# Substitutions in a minibinder against an Xre family transcriptional regulator

The target was an Xre family transcriptional regulator from Pseudomonadota.

Target sequence: MSEKFGDKLRQMRTGKGVTLEVLAAAVGSSKAYMWQLENKPNAKPSAEMLLKLAGYFSQSPEFFIDDGQIEPSENQMEDSFFRKFKKLSDSDKRTIERMISGLEEKEPE

Starting binder sequence: SIPALASRALMLKRRLMDILDRLREAAEMQKEHKGDKKIQKDAREVKKKLRKQKRRTRRAIRRILRFVRNWLRANGEDELAARVEALEKRQ

Predicted structure:
């Protein structure tokens, strides 16, 4: 629940293409503090910092506080599909080729 | 369905890339703050959590790839199955 703030912060920052250093400078804070906000469990900014972050990202403060589920349960779909084999279509083959290309992306060190 | 599995695998790959980036950042924080006992402790805890998430994410990707490999071979697509198997081994 409180872990959602850090994930939302990281999502907005990386989506905007800025580093922790740039974000920290923009809101008058340190790189270390921004890192802690993004990564520590249950991290919460002060009310003042929340307003600065919301302003920087052009979001209401409520956006960062609202706790929504990040994803629905995916296990049920996997179980259902694994019980049935389907004949390969040309469309499915092209889909698999795209998956392979995406998964071949190099991992950072 | 195949599109759903492919979409899930690609989403898991994005999650994995983010985890790896977070691990790199934690190591950087440790290097930049060697004398800061709190940051060192926080980084160790964050890295421990991230490594656990990494293992779970790789396992999930591997499971999807195994299914797709088997399905491709059942359909006579041995060349494509071999490419999927190579990815499976990288996980």
């Amino acid at each position: 629940m409180s872990e959602k703030f850090g994930d939302k912060l990281r999502q907005m920052r990386t989506g905007k293409g800025v580093t922790l250093e740039v974000l920290a400078a923009a809101v008058g804070s340190s790189k270390a503090y921004m890192w802690q906000l993004e990564n520590k469990p249950n991290a919460k900014p002060s009310a003042e910092m929340l307003l600065k972050l919301a302003g920087y990202f052009s979001q209401s403060p409520e956006f960062f506080i609202d706790d929504g589920q990040i994803e629905p349960s995916e296990n049920q779909m996997e179980d259902s599909f694994f019980r049935k084999f389907k004949k390969l279509s040309d469309s499915d083959k092209r889909t698999i080729e795209r998956m392979i290309s995406g998964l071949e992306e190099k991992e950072p060190e | 369905s195949i599109p759903a599995l492919a979409s899930r695998a690609l989403m898991l790959k994005r999650r994995l890339m983010d985890i790896l980036d977070r691990l790199r950042e934690a190591a950087e924080m440790q290097k930049e703050h060697k004398g800061d006992k709190k940051i060192q402790k926080d980084a160790r805890e964050v890295k421990k959590k991230l490594r656990k998430q990494k293992r779970r994410t790789r396992r999930a990707i591997r499971r999807i790839l195994r299914f797709v490999r088997n399905w491709l071979r059942a359909n006579g697509e041995d060349e494509l199955a071999a490419r999927v198997e190579a990815l499976e081994k990288r996980q």

All structures and outcomes described here were predicted computationally, and none was verified experimentally.

## Round 1: L5->F, R8->Y, R22->W, L72->V

With L5->F, R8->Y and R22->W in binder helix 1 and L72->V in helix 2, the modelled interface improved, and this design became the template. Binder R22 had paired with target D7 but lay near the like-charged R10; W22 instead packed against target K44, P45 and I65 and hydrogen-bonded to the P45 backbone. Binder position 5 moved from target F81 to M77 and S80, position 8 moved from E74 to P72 and the I70 backbone, and V72 settled against L88. The pose shifted, with binder D18, D21 and E25 leaving target R10 for the stretch from K44 to A47. The new aromatic surface may have favored this placement, but no single substitution could be credited.

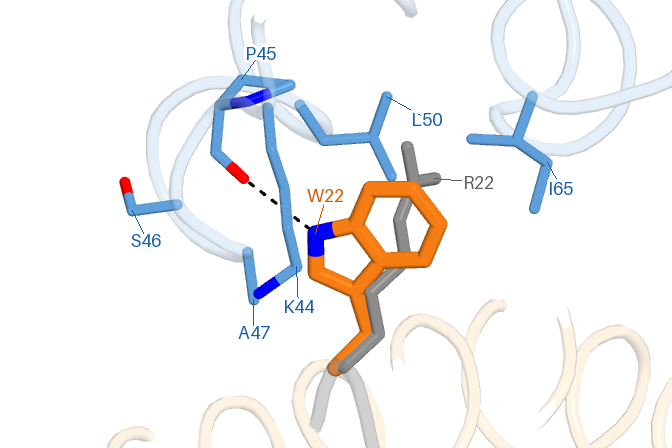
R22->W near target K44, P45 and I65, with the old binder laid onto the new pose, the old side chain in gray, the new one in orange and target residues in blue. Each close-up shows one of several predicted models, with close polar atoms joined by dashes; the text counts only contacts that most of the models share.

## Round 2: A9->I, I64->V

The pair A9->I (helix 1) and I64->V (helix 2) was computed to be unfavorable and was dropped. In the template, binder A9 lay against target M99, while I64 only grazed target P72. The variant could not be placed reliably on the target. A branched isoleucine may have been too bulky at position 9, although the two changes were not separated.

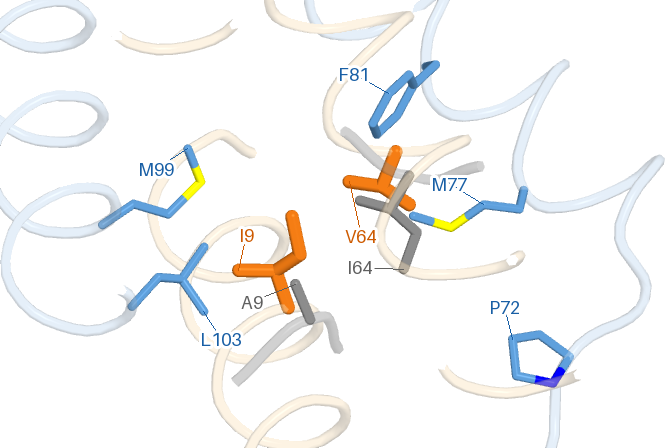
A9->I and I64->V, shown with target P72, F81, M99 and L103.

## Round 3: V68->I

Predicted binding was essentially unchanged by V68->I in helix 2, and the template kept valine. The longer side chain retained target I96 and also reached M99, while binder I2 lost target T95. This hydrophobic site apparently had room for an extra methylene group but gained little from it.

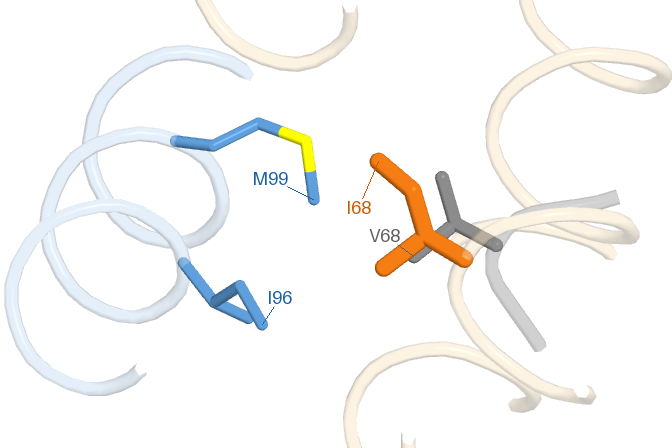
V68->I beside target I96 and M99.

## Round 4: E25->R

E25->R in helix 1 was predicted to be damaging and was not retained. Binder E25 had rested against target S46 and A47 and hydrogen-bonded to the A47 backbone. With arginine, no dependable binding mode emerged. A long, positive side chain was probably ill suited to a site that offered backbone hydrogen bonding close to target K44.

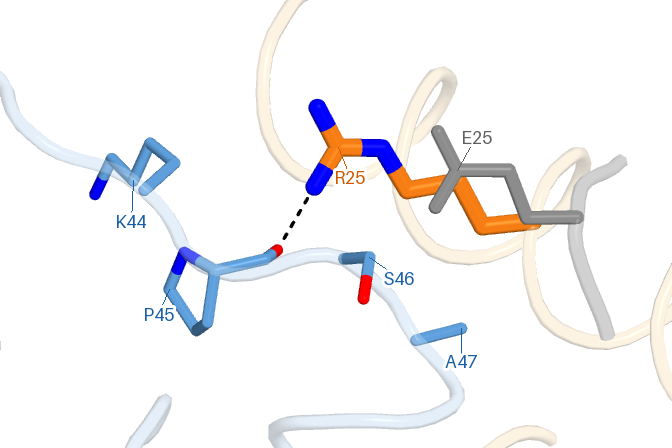
E25->R next to target K44, S46 and A47.

## Round 5: L20->G, I61->A

Combining L20->G (helix 1) with I61->A (helix 2) reduced predicted binding, so the template stood. Binder L20 had covered target E107 and P108, and I61 had contacted target L103. The variant's position on the target was uncertain. Both substitutions removed nonpolar surface, and glycine also tends to weaken helices, so either could have been responsible.

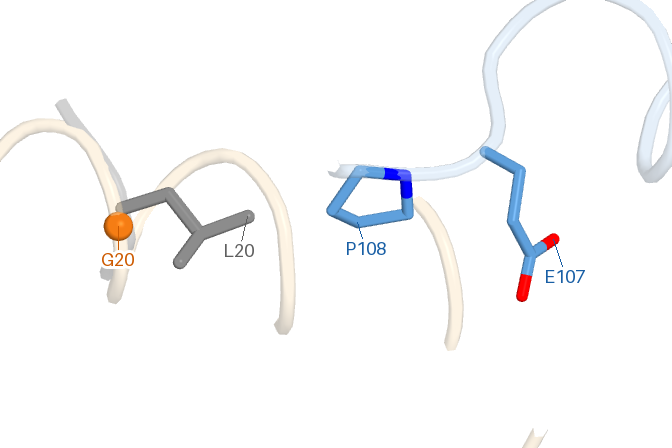
L20->G with target E107 and P108.

## Round 6: A6->R, I39->K

A6->R in helix 1 together with I39->K in helix 2 was computed to be favorable, and both were carried forward. Binder A6 had reached only target M99, whereas R6 extended across T95, R98 and M99, despite sharing the charge of R98. Binder I39 had lacked a consistent partner, and K39 formed a salt bridge with target E48. Elsewhere, binder V68 and W71 gained packing, while I2 and L10 lost some. The arginine's long aliphatic stem, the new charge pair or both may have supplied the benefit.

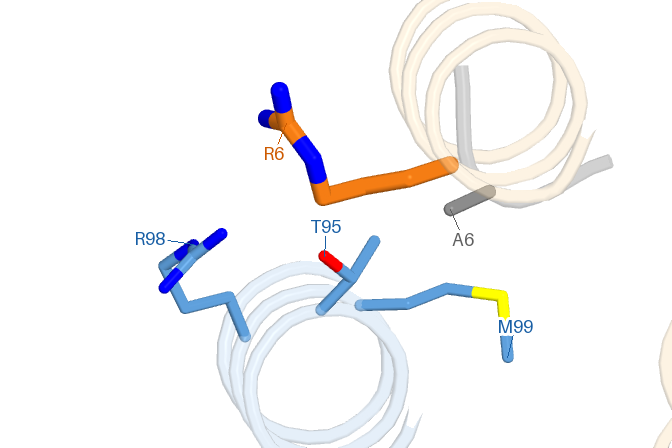
A6->R alongside target T95, R98 and M99.

## Round 7: L20->A, E77->D

The modelled interface deteriorated with L20->A in helix 1 and E77->D in the loop after helix 2, and neither was kept. Binder A20 no longer reached target E107 and P108, and the neighboring K13 and M17 also lost their hold on E107. Binder D77 preserved the salt bridge to target K93 but gave up the glutamate's packing against L88 and K93. Shortening probably cost useful surface at one or both sites.

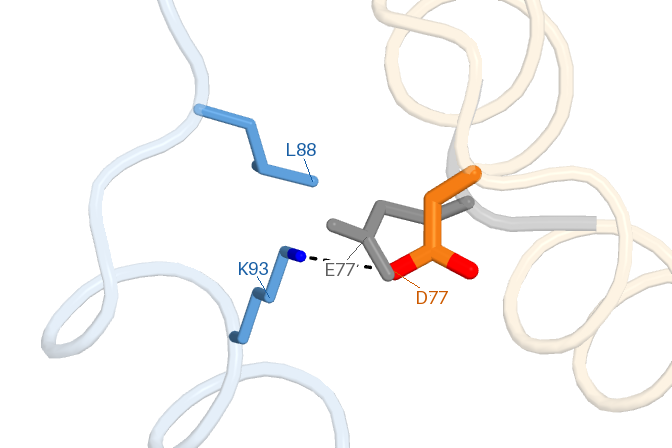
E77->D near target L88 and K93.

## Round 8: D42->W, L65->E

D42->W and L65->E, both in helix 2, were predicted to be severely damaging, and the template was retained. Binder D42 had lain against target L51, and L65 against target L103. No reliable complex was obtained for the variant. A carboxylate is costly to bury beside leucine, and tryptophan may have crowded L51, but the contribution of each remained unknown.

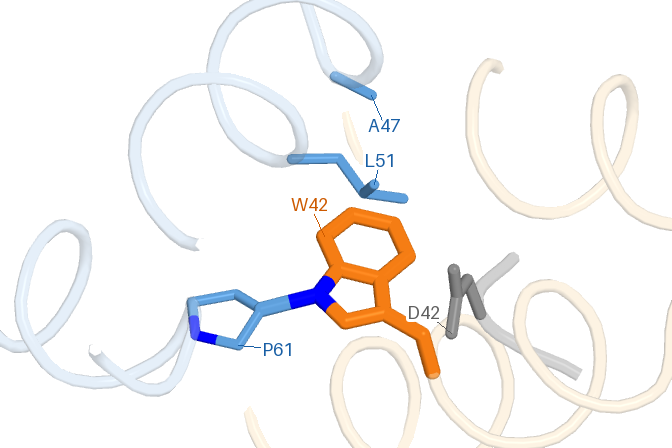
D42->W with target A47, L51 and P61.

## Round 9: L80->Y

L80->Y in helix 3 was predicted to be tolerated, with no clear gain, and was not adopted. Binder L80 had packed against target K93 and I96, while the tyrosine merely brushed E97. Binder F67 gained target F82, but I61, V68 and W71 each lost packing. The contacts did not explain why these losses cost so little.

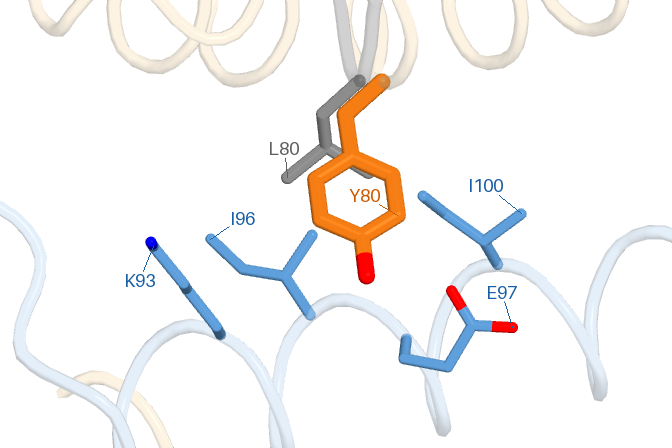
L80->Y beside target K93, I96 and E97.

## Round 10: D18->E, R56->P

Predicted binding was sharply reduced by D18->E (helix 1) with R56->P (helix 2), and the pair was discarded. Binder D18 had contacted target K44, and R56 had formed a salt bridge with target D66. The variant had no trustworthy placement. Proline, which removes that charge and interrupts helical hydrogen bonding, was the likelier cause, although it was not tested alone.

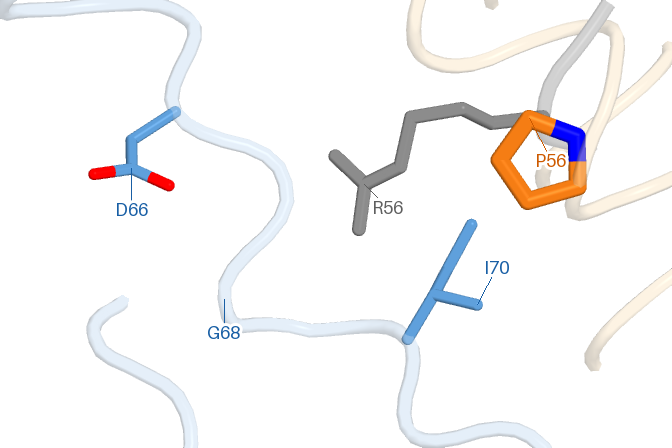
R56->P near target D66, G68 and I70.

## Round 11: I2->L, R6->A, V46->A, W71->Y

The set of I2->L and R6->A in helix 1 and V46->A and W71->Y in helix 2 was computed to be unfavorable, leaving the template in place. Binder W71 had hydrogen-bonded to the target K86 backbone and packed against K86, L88, D92 and I96; Y71 lost the hydrogen bond and lay against F81 and L88. Binder A6 kept only target M99, A46 largely withdrew from L51 and P61, and L2 exchanged T95 for I96. The smaller side chains plausibly filled the interface less well, though none could be singled out.

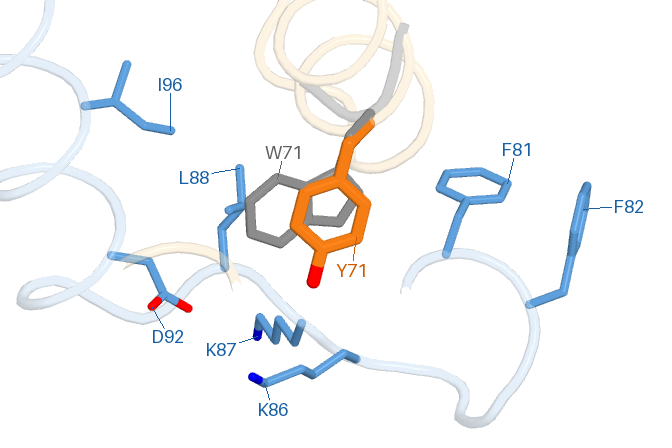
W71->Y among target F81, K86, L88, D92 and I96.

## Round 12: K13->W

K13->W in helix 1 made the modelled interface deteriorate and was not carried forward. Binder K13 had hydrogen-bonded to the backbone of target L103 and E105 and formed a salt bridge with E107. Tryptophan packed against target L103, K106 and E107 but made none of these polar interactions, and binder M17 lost E105 and E107. An amino group appeared to suit this acidic end of a target helix better than a large ring.

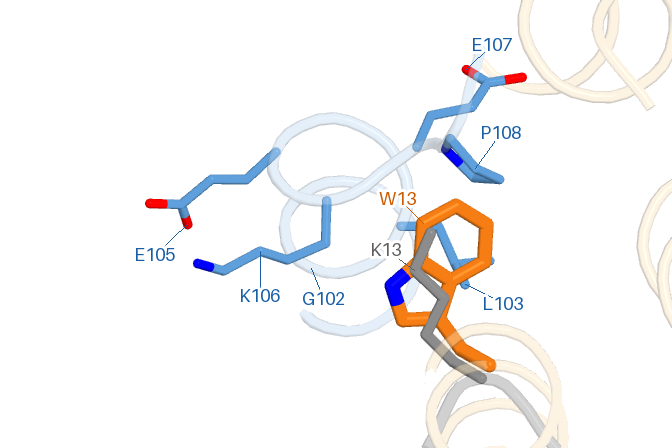
K13->W with target L103, E105, K106 and E107.

## Round 13: E25->S

E25->S in helix 1 was predicted to be advantageous and entered the template. Serine kept the hydrogen bond to the target A47 backbone and packed against S46. Binder D18 gained a salt bridge and D21 gained packing, both with target K44, although some packing was lost elsewhere and binder E32 approached the like-charged target E48. Together with the arginine result, this suggested that a short polar side chain fitted here better than a long one of either charge.

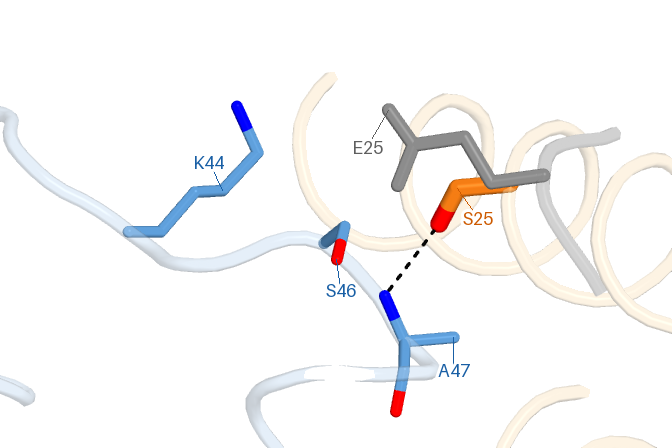
E25->S next to target K44, S46 and A47.

## Round 14: R6->L, M29->Q

R6->L with M29->Q, both in helix 1, was computed to be strongly unfavorable, and the template kept both residues. Binder L6 contacted target I96 and M99 but abandoned T95 and R98. Binder M29 had packed against target E48 and L51, whereas the more polar Q29 lay against S46. Binder A9 also lost target M99, and K13 lost packing with E105. Disturbing two distant parts of the helix at once may have accounted for the size of the effect.

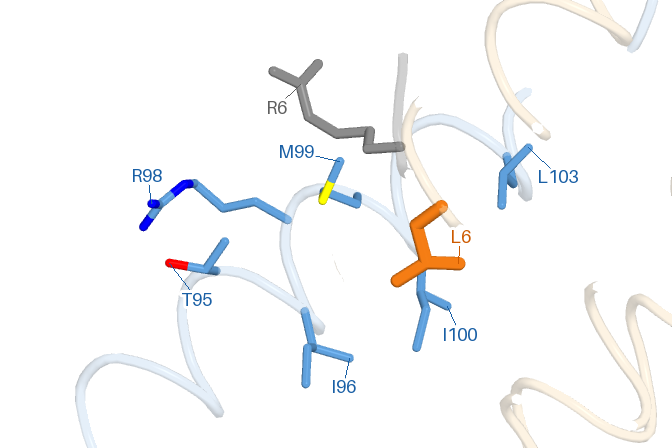
R6->L near target T95, I96, R98 and M99.

## Round 15: I2->R

Predicted binding was improved by I2->R at the start of helix 1, giving a new template. Binder I2 had touched target T95, but R2 had no persistent partner. Meanwhile, binder F5 left target M77 for T95, I96 and M99, and I61 lost L103. The benefit was probably indirect, with an exposed polar residue letting the phenylalanine settle onto the target's nonpolar surface.

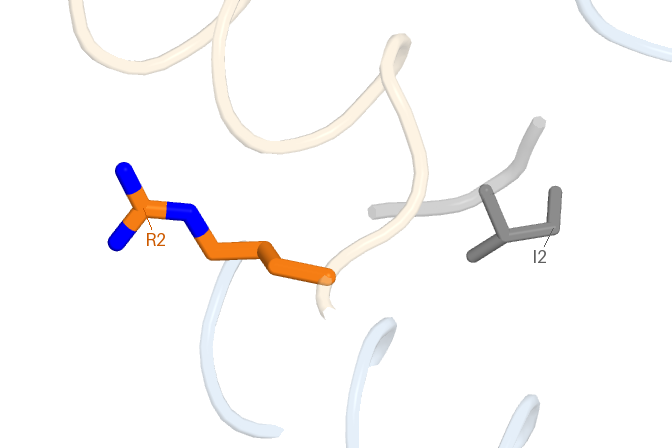
I2->R, with the old binder laid onto the new pose and no target residue near enough to be drawn.

## Round 16: Y8->L, R59->K, E77->R, R83->Q

Y8->L (helix 1), R59->K (helix 2), E77->R (loop) and R83->Q (helix 3) were together predicted to be damaging, and none was kept. Binder R77 still touched target L88, but the salt bridge with K93 became a pairing of like charges. Binder Q83 lost the salt bridge to target E97 and most of the contact with I100. Position 8 exchanged target F81 for P72, K59 lost a marginal contact with E71, and binder R63 parted from target E74. Poorer charge complementarity was a plausible shared cause.

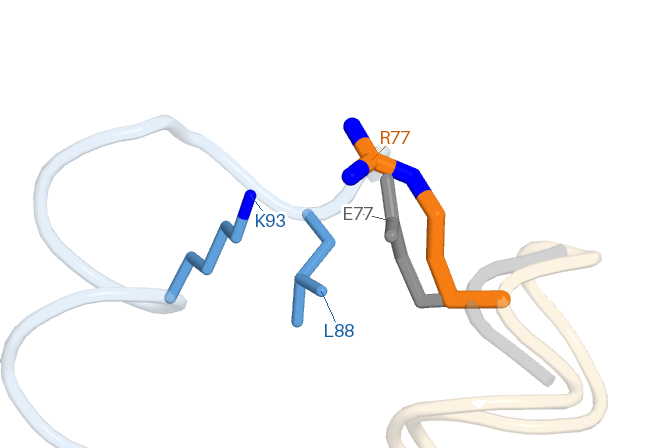
E77->R beside target L88 and K93.

## Round 17: T57->A, V84->I

The modelled interface improved with T57->A in helix 2 and V84->I in helix 3, and both were retained. Binder position 57 had no consistent target contact before or after, and position 84 packed against target I100 in both designs. Binder I61 regained target L103, while L80 lost K93. These contacts explained little, although alanine's helical preference or isoleucine's greater bulk may have helped.

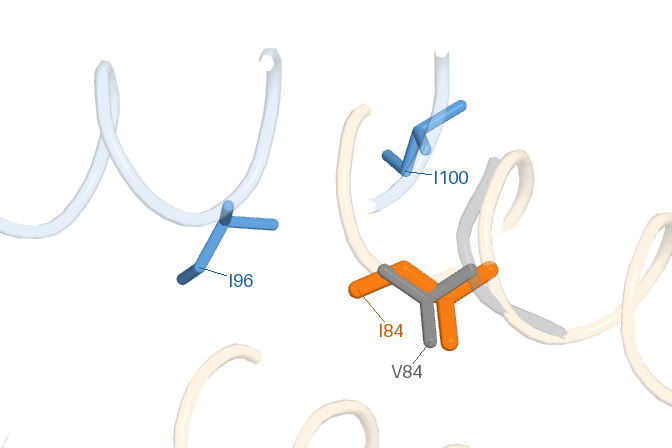
V84->I with target I96 and I100.

## Final design and predicted preferences

The round 17 design was the best overall, with a confidently modelled interface and predicted binding greatly improved over the start.

Final binder sequence: SRPAFRSYALMLKRRLMDILDWLRSAAEMQKEHKGDKKKQKDAREVKKKLRKQKRRARRAIRRILRFVRNWVRANGEDELAARIEALEKRQ

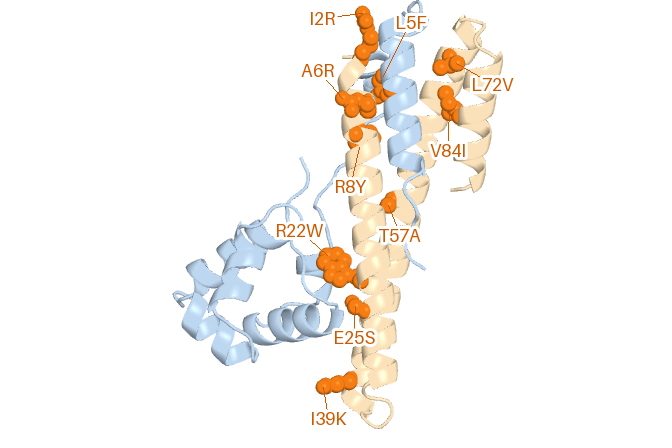
The final complex, with the target in pale blue, the binder in pale orange and side chains differing from the start as orange spheres.

The predictions favored nonpolar coverage of target F81, F82, L88, I96, M99, I100 and L103. Binder F5, Y8, F67 and W71 provided aromatic surface, supported by A9, I61, L65, V68, I84 and L87, with R6 lying across target T95, R98 and M99. At a second patch, binder W22 packed against target K44, P45, L50 and I65, a small polar residue was preferred at position 25, and M29 covered target L51.

Around these patches, the favored designs matched charges: binder K13 with target E107, D18 and D21 with K44, K39 with E48, E77 with K93, and R83 with E97. Binder position 2 fared better as an exposed arginine than as isoleucine.

Single substitutions argued against tryptophan at binder position 13 and arginine at position 25, and showed no predicted gain from isoleucine at 68 or tyrosine at 80. Less certainly, because they came in combinations, the predictions disfavored shortening binder R6, L20 or W71, enlarging A9, placing a charge at position 65 or a positive residue at 77, and introducing proline into helix 2.